Researcher: The target is a nucleotidyltransferase substrate binding protein like protein.

Target sequence: MDILDALLKIEKYAARGKQAFLEEELIQVWIIHYILIAGEAASQLSDSLKRNHTDIPWKGIIGMRNVLVHQYFGLDLDELWDTVSTDLPVLKARIQELLTEK

Starting binder: SNEEIDREIEYLERQVEALEDLLERVEAEGDDDDESKESKEMLKEAIESHQAQIAYLRRRRNQ

Modelled complex:
């Protein structure tokens, strides 16, 4: 699964809203799981590719994976939601732009 | 230290227990749609990842 596919999955589950995210453990697990997949996929991209697209916060998404790995429960959910609702849509747009460049 | 490793293993074991309980609830609903299948697959992958980390930490004990 590539980075864009993972971000689309996060968007799908986040679209159910903040209340559902805070109340439903399954949604929380889905969102965390796909954040980890996105970070792992970013870590596997070549250094050459990442150096050519420094406007994309590669270290940010990779770092988020490192913080969240194996921490599906007991997180600060309000802080995670802020990341999901604010930062990840921007990253998705930048990844989509990358994939349409020649 | 081995004490920090043991605490992390206990934490991971609690995460696995919570994930297994959630998987059991999804399985008990008996739904066969694509979302239910995706949820089961995702939960199994998360459980396997946690179990692999536990196994890794147990091998590292006393190193």
């Amino acid at each position: 699964m590539d980075i864009l596919d993972a971000l689309l999955k996060i968007e799908k589950y986040a679209a159910r809203g903040k209340q559902a995210f805070l109340e439903e453990e399954l949604i929380q697990v889905w969102i965390i799981h796909y954040i980890l997949i996105a970070g792992e996929a970013a870590s596997q991209l070549s250094d050459s590719l990442k150096r050519n697209h420094t406007d994309i916060p590669w270290k940010g998404i990779i770092g988020m994976r490192n913080v969240l790995v194996h921490q599906y429960f007991g997180l600060d959910l309000d802080e995670l939601w802020d990341t999901v609702s604010t930062d990840l849509p921007v990253l998705k747009a930048r990844i989509q732009e990358l994939l349409t460049e020649k | 230290s081995n004490e920090e490793i043991d605490r992390e293993i206990e934490y991971l074991e609690r995460q696995v227990e919570a994930l297994e309980d959630l998987l059991e609830r999804v399985e008990a609903e008996g739904d066969d749609d694509d979302e239910s299948k995706e949820s089961k697959e995702m939960l199994k992958e998360a459980i396997e990842s946690h179990q692999a980390q536990i196994a890794y930490l147990r091998r590292r004990r006393n190193q």

Modeller: All structures and outcomes here are computed predictions, with no experimental testing behind them.

Researcher: The first step puts arginine in place of the binder's Asp21, on helix 1, which has no steady target contact. What happens?

Modeller: Predicted binding is about the same, and the baseline stays. Arginine makes no steady contact either, which probably explains why reversing the charge matters little.

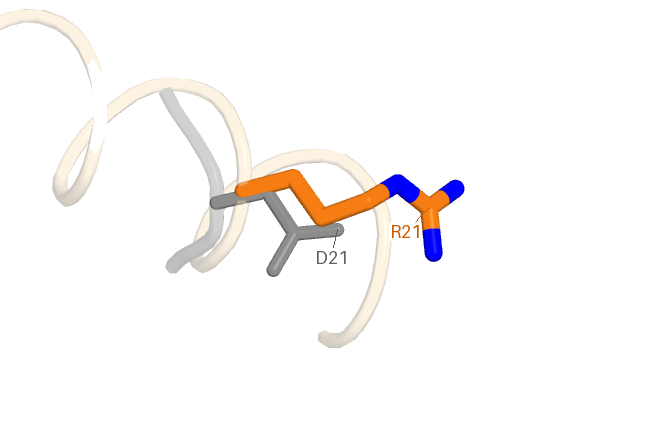
Arginine replacing Asp21, with no target residue near enough to draw; close-ups show old side chains gray, new ones orange and target residues blue. These views use one predicted model apiece and draw its polar contacts as dashes; the text follows the consensus of the predictions, so the two can differ.

Researcher: What about alanine in place of Leu19, which packs against target Val29, Tyr72 and Phe73, with aspartate in place of helix 2's Glu35, which pairs with target Arg16?

Modeller: That design is predicted to bind far more weakly, with no reliable placement on the target. Both side chains shorten, so lost packing or a stretched salt bridge could be responsible.

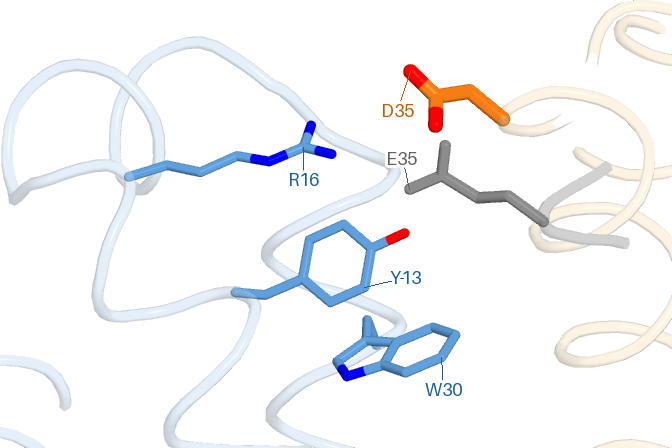
Aspartate replacing Glu35, with target Tyr13, Arg16 and Trp30.

Researcher: And glutamine in place of Tyr11, with asparagine in place of Gln15? Both old residues touch target Gln71 and hydrogen-bond to the backbone of that loop: Tyr11 at Phe73, Gln15 at Tyr72 and Phe73.

Modeller: Predicted binding hardly changes, so the baseline stands. Gln11 rests on target His70, while Asn15 touches target Tyr72 and bonds to Val69's backbone. The new contacts may offset those lost.

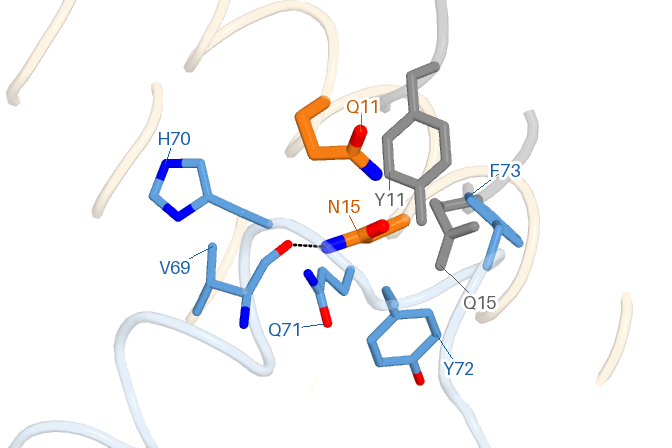
Substitutions at 11 and 15, with target residues Val69 through Phe73.

Researcher: Suppose tryptophan goes in place of Ala18, against target Phe73, and histidine in place of Met42, against target Val29, Trp30 and His33?

Modeller: Much weaker binding is predicted, and no convincing complex forms. Tryptophan may be too bulky, or polar histidine may suit that largely hydrophobic patch poorly.

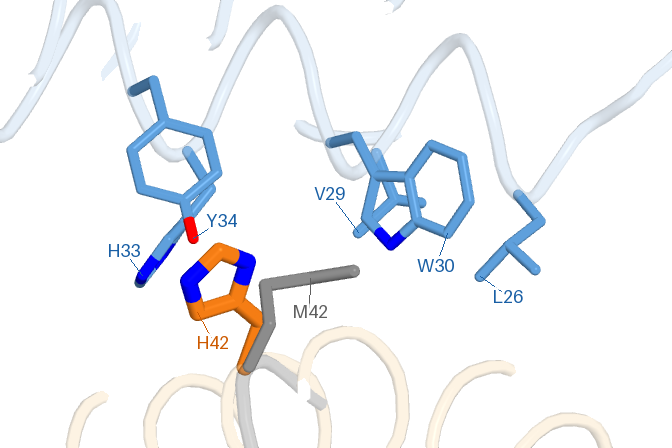
Histidine replacing Met42, overlaid on the earlier pose, with target Val29, Trp30 and His33.

Researcher: What if arginine in place of Asp21 comes with glutamate in place of Ser39? The serine touches target Leu26 and hydrogen-bonds to Trp30.

Modeller: This pair is predicted to bind more tightly and becomes the baseline. Glu39 packs against target Tyr13, Leu26 and Trp30 and hydrogen-bonds to Tyr13. Arg21 still makes no steady contact and changed little alone, so glutamate's longer reach is the likely cause.

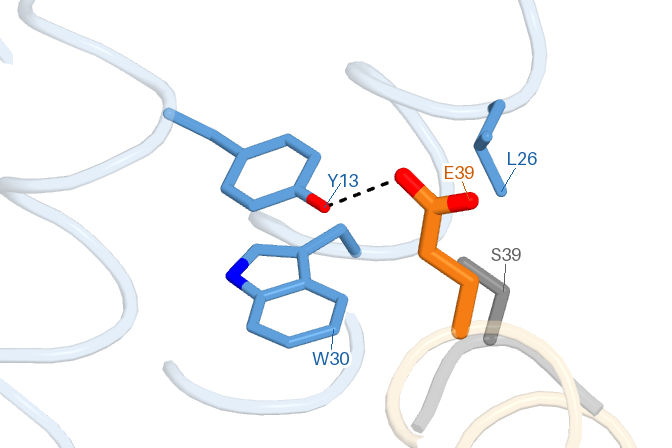
Glutamate replacing Ser39, with target Tyr13, Leu26 and Trp30.

Researcher: How about glutamine in place of Tyr11 alone? In this baseline the tyrosine only grazes target His70, Gln71 and Phe73.

Modeller: Binding is predicted to tighten, so Gln11 is carried forward. It merely brushes target Gln71, but binder Gln15, Leu19 and His50 gain contacts with that loop. Removing the ring may let the loop sit closer.

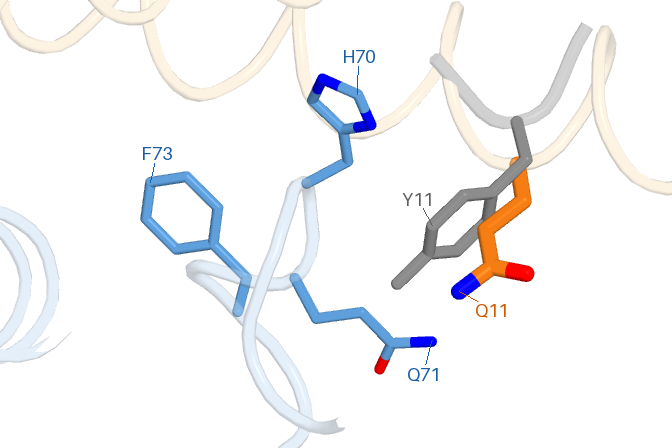
Glutamine replacing Tyr11, with target His70, Gln71 and Phe73.

Researcher: What does aspartate do in place of Glu39, which lies against target Tyr13, Leu26 and Trp30?

Modeller: It is predicted to bind more weakly. Asp39 keeps the hydrogen bond to Tyr13 but no longer packs against either aromatic ring. With the charge unchanged, glutamate's extra carbon seems to matter.

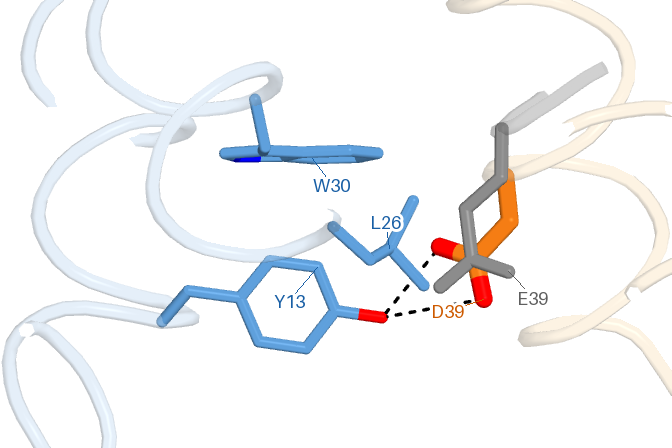
Aspartate replacing Glu39, with target Tyr13, Leu26 and Trp30.

Researcher: And phenylalanine in place of Leu22, where helix 1 meets target Glu25, Leu26 and Val29?

Modeller: The prediction is far weaker binding, without a trustworthy pose. A rigid ring may not fit the space that leucine fills.

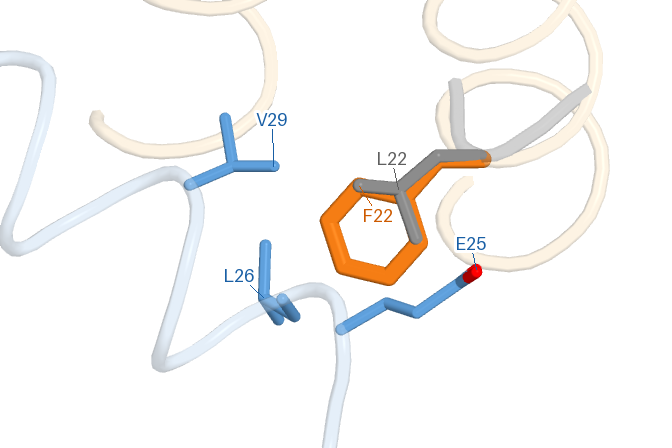
Phenylalanine replacing Leu22, overlaid on the earlier pose, with target Glu25, Leu26 and Val29.

Researcher: What about aspartate in place of Ala46, which sits against target Tyr72?

Modeller: Predicted binding weakens sharply. Asp46 hydrogen-bonds to target His33 and Tyr72, but binder Gln15 loses both backbone bonds and binder Arg25 its salt bridge to target Glu25. Burying a charge here probably costs more than the new bonds return.

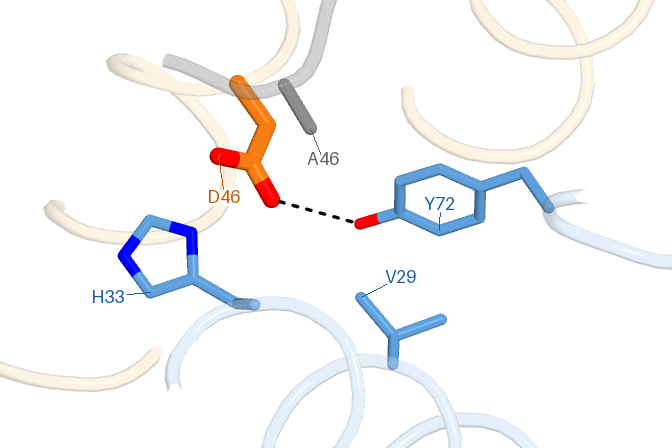
Aspartate replacing Ala46, with target Val29, His33 and Tyr72.

Researcher: Consider leucine in place of Gln15, the loop's backbone partner, and histidine in place of Leu22, beside target Leu26 and Val29.

Modeller: Together they are predicted to bind much more weakly, and the binder shifts. Leu15 touches target Tyr72 but cannot hydrogen-bond through its side chain. His22 bonds to target Glu25 but leaves Val29. Either loss could contribute.

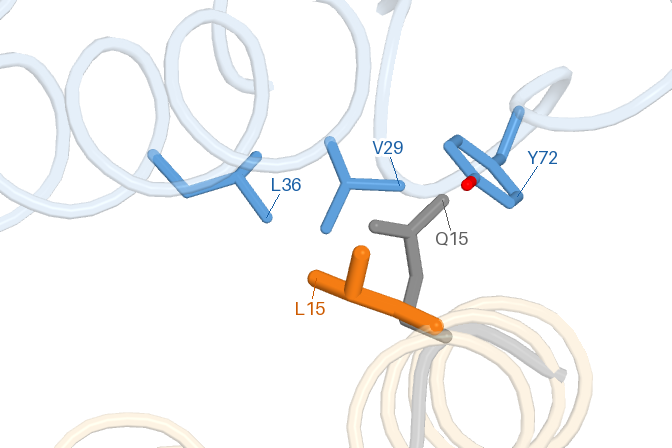
Leucine replacing Gln15, the old binder overlaid on the new pose, with target Val29, Leu36 and Tyr72.

Researcher: At those same contacts, what of tyrosine in place of Gln15 and phenylalanine in place of Leu22?

Modeller: Again, far weaker binding is predicted, with no dependable placement. Phe22 did that alone, so this says little about Tyr15.

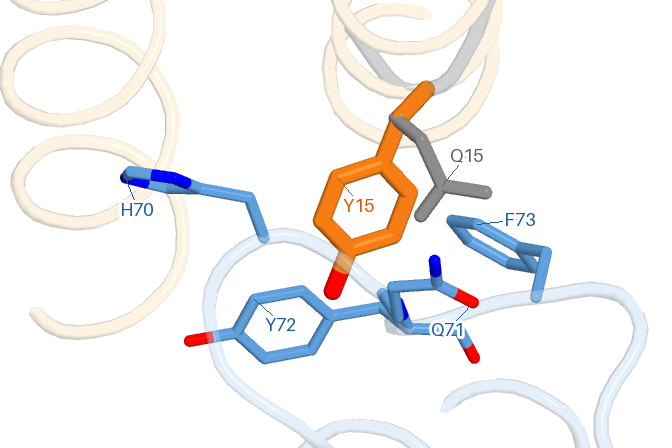
Tyrosine replacing Gln15, overlaid on the earlier pose, with target His70 through Phe73.

Researcher: And glutamine in place of Glu38, which forms a salt bridge with target Lys9 and touches Trp30?

Modeller: This variant is predicted to bind far more weakly and finds no credible pose. Glutamine is nearly the same shape, which points to the lost negative charge.

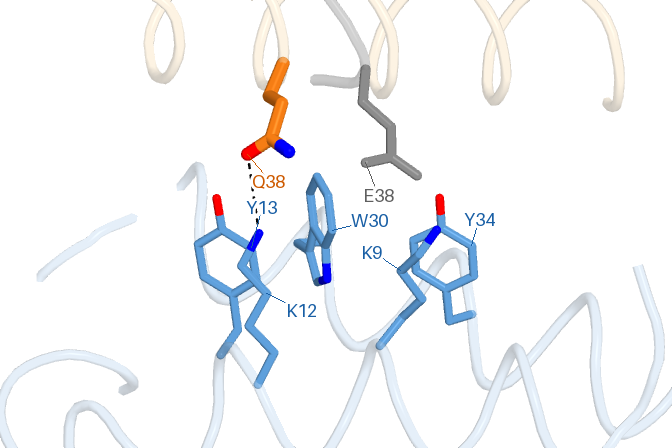
Glutamine replacing Glu38, with target Lys9, Lys12 and Trp30.

Researcher: What about tyrosine in place of Leu19, against target Val29, Tyr72 and Phe73, plus threonine in place of His50, which touches target His70 and Tyr72 and bonds to His70's backbone?

Modeller: Weaker binding is predicted. Tyr19 keeps Val29 and Tyr72 but loses Phe73, and Thr50 has no steady contact. Poorer packing at either position could explain it.

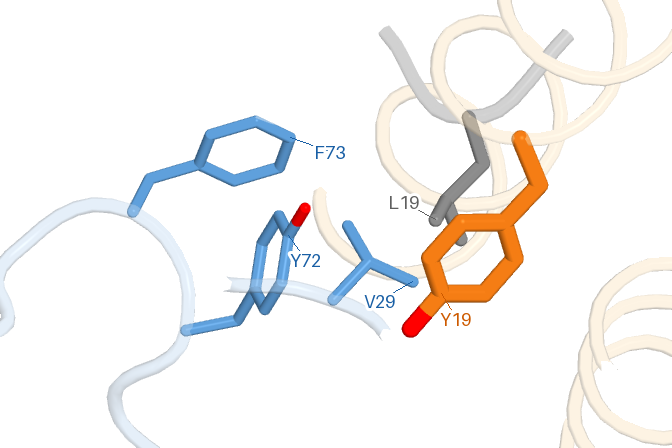
Tyrosine replacing Leu19, with target Val29, Tyr72 and Phe73.

Researcher: Take methionine in place of Glu35, which bonds to target Tyr13 and Arg16, with asparagine in place of Glu38, the partner of target Lys9.

Modeller: Predicted binding drops steeply. Met35 lies against target Tyr13 and Arg16, and Asn38 against Trp30, but both salt bridges are gone. Packing apparently cannot replace charge pairing here.

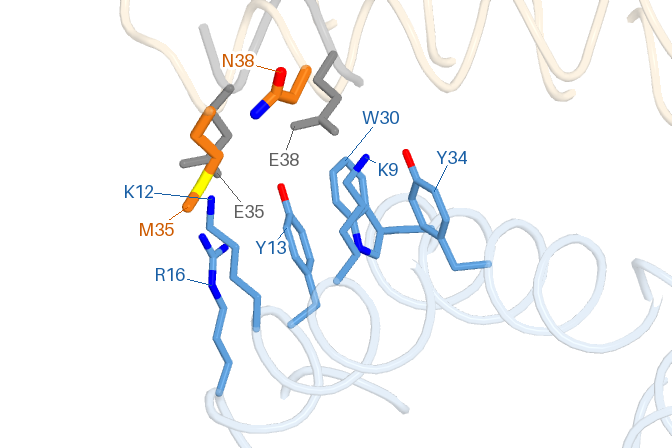
Substitutions at 35 and 38, with target Lys9, Tyr13, Arg16 and Trp30.

Researcher: And just proline in place of Glu35, next to target Tyr13 and Arg16?

Modeller: It is predicted to bind more weakly than the baseline. Pro35 only skims Tyr13. The missing hydrogen bond and salt bridge are likely causes, though proline may also disturb the helix.

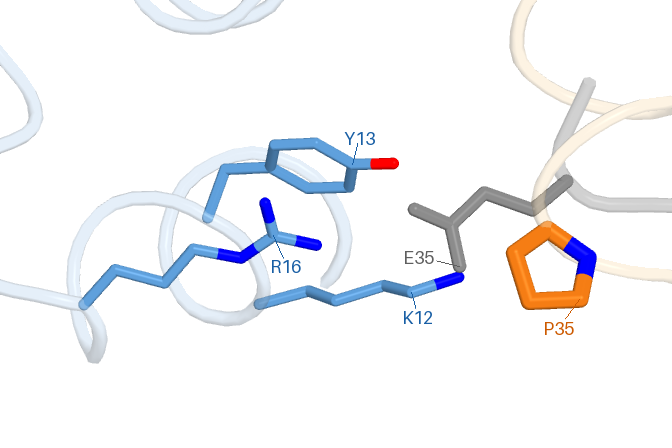
Proline replacing Glu35, with target Lys12, Tyr13 and Arg16.

Researcher: What does leucine do in place of His50, with its backbone bond to target His70 and its packing against His70 and Tyr72?

Modeller: The design is predicted to bind more tightly and is the new baseline. Leu50 keeps both packing contacts without the hydrogen bond. Binder Ser49 also loses its bond to His70, while Met42 gains target Tyr34. A nonpolar side chain seems to serve better against those rings.

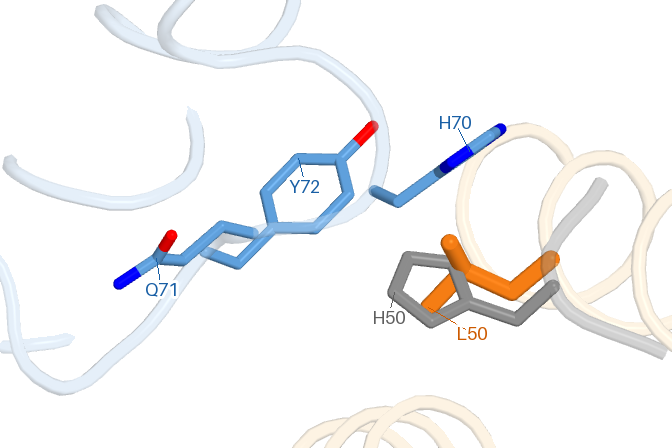
Leucine replacing His50, with target His70, Gln71 and Tyr72.

Researcher: Suppose leucine goes in place of Ala46 and histidine in place of Leu50? Both old residues touch target Tyr72, and Leu50 also His70.

Modeller: That is predicted to bind more weakly, in a different pose. Leu46 meets target Trp30 and His33, and His50 meets His33. Crowding at 46 may move the binder, but this also undoes the previous gain.

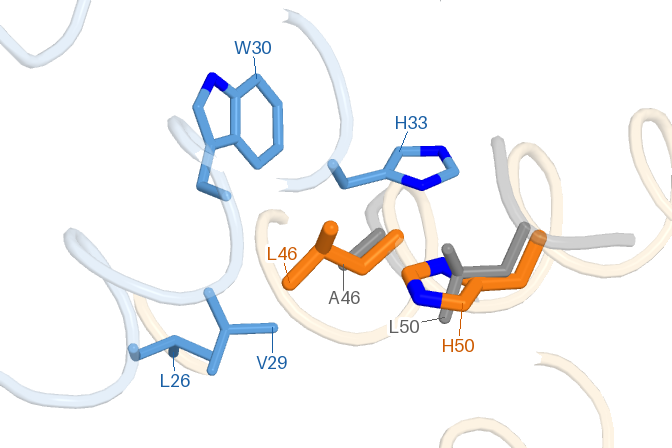
Substitutions at 46 and 50, the old binder overlaid on the new pose, with target Trp30 and His33.

Researcher: How about asparagine in place of Gln11, which brushes target Gln71, and methionine in place of Ala46, against target Tyr72?

Modeller: Much weaker binding is predicted. Asn11 has no steady contact. Met46 reaches target Val29, His33 and Tyr72, yet binder Leu12 and Gln15 lose loop contacts. Crowding would fit the other results at 46, though Asn11 may contribute.

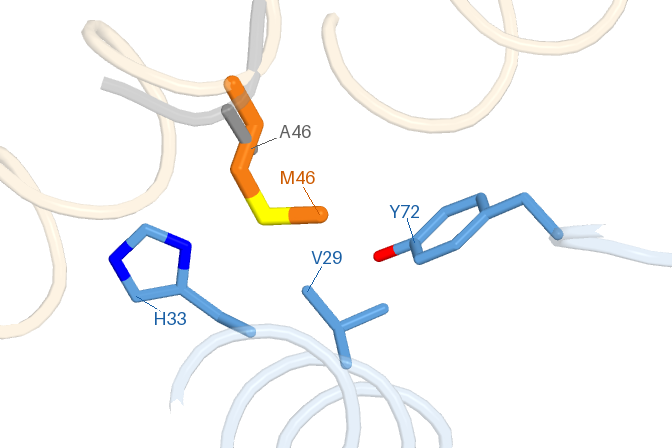
Methionine replacing Ala46, with target Val29, His33 and Tyr72.

Researcher: And asparagine in place of Leu12, which rests on target His70?

Modeller: It is predicted to bind far more weakly. Asn12 just grazes target Val69, and binder Gln15 loses both backbone bonds. Leucine's packing probably helps align helix 1 with the loop.

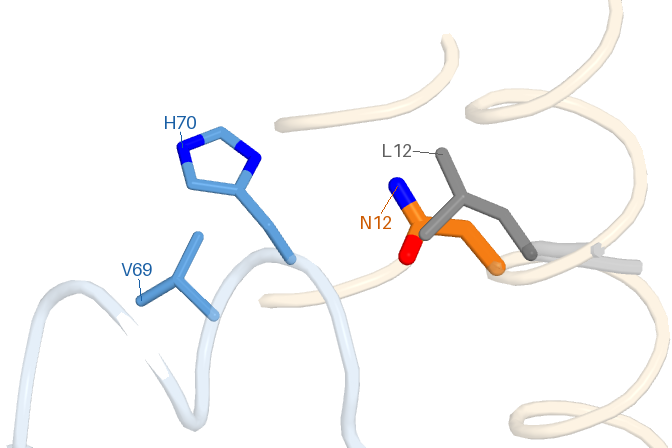
Asparagine replacing Leu12, with target Val69 and His70.

Researcher: Which design comes out best overall?

Modeller: The one carrying Gln11, Arg21, Glu39 and Leu50. It is predicted to bind far more tightly than the start, with a confidently modelled interface.

Final binder: SNEEIDREIEQLERQVEALERLLERVEAEGDDDDESKEEKEMLKEAIESLQAQIAYLRRRRNQ

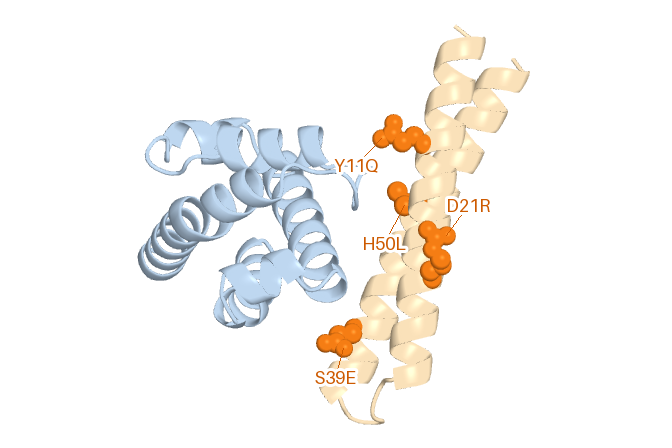
The final complex, target pale blue and binder pale orange, with side chains that differ from the start as orange spheres.

Researcher: So what does this target want from a binder?

Modeller: Along the target's His70 to Phe73 loop, the predictions favor leucine at binder positions 12 and 50, an amide at 15 for backbone hydrogen bonds, and glutamine over tyrosine at 11. Binder Leu19, Leu22 and Met42 cover the patch around target Val29, with small alanines at 18 and 46, although 18, 19 and 42 were only changed in pairs.

They also favor three glutamates: 35 facing target Arg16, 38 facing Lys9 and Lys12, and 39 reaching Tyr13 and Trp30. They argue against neutralizing 35 or 38, shortening 39, a polar residue at 12, rings at 22, and bulk or charge at 46, even where a substitution adds contacts of its own.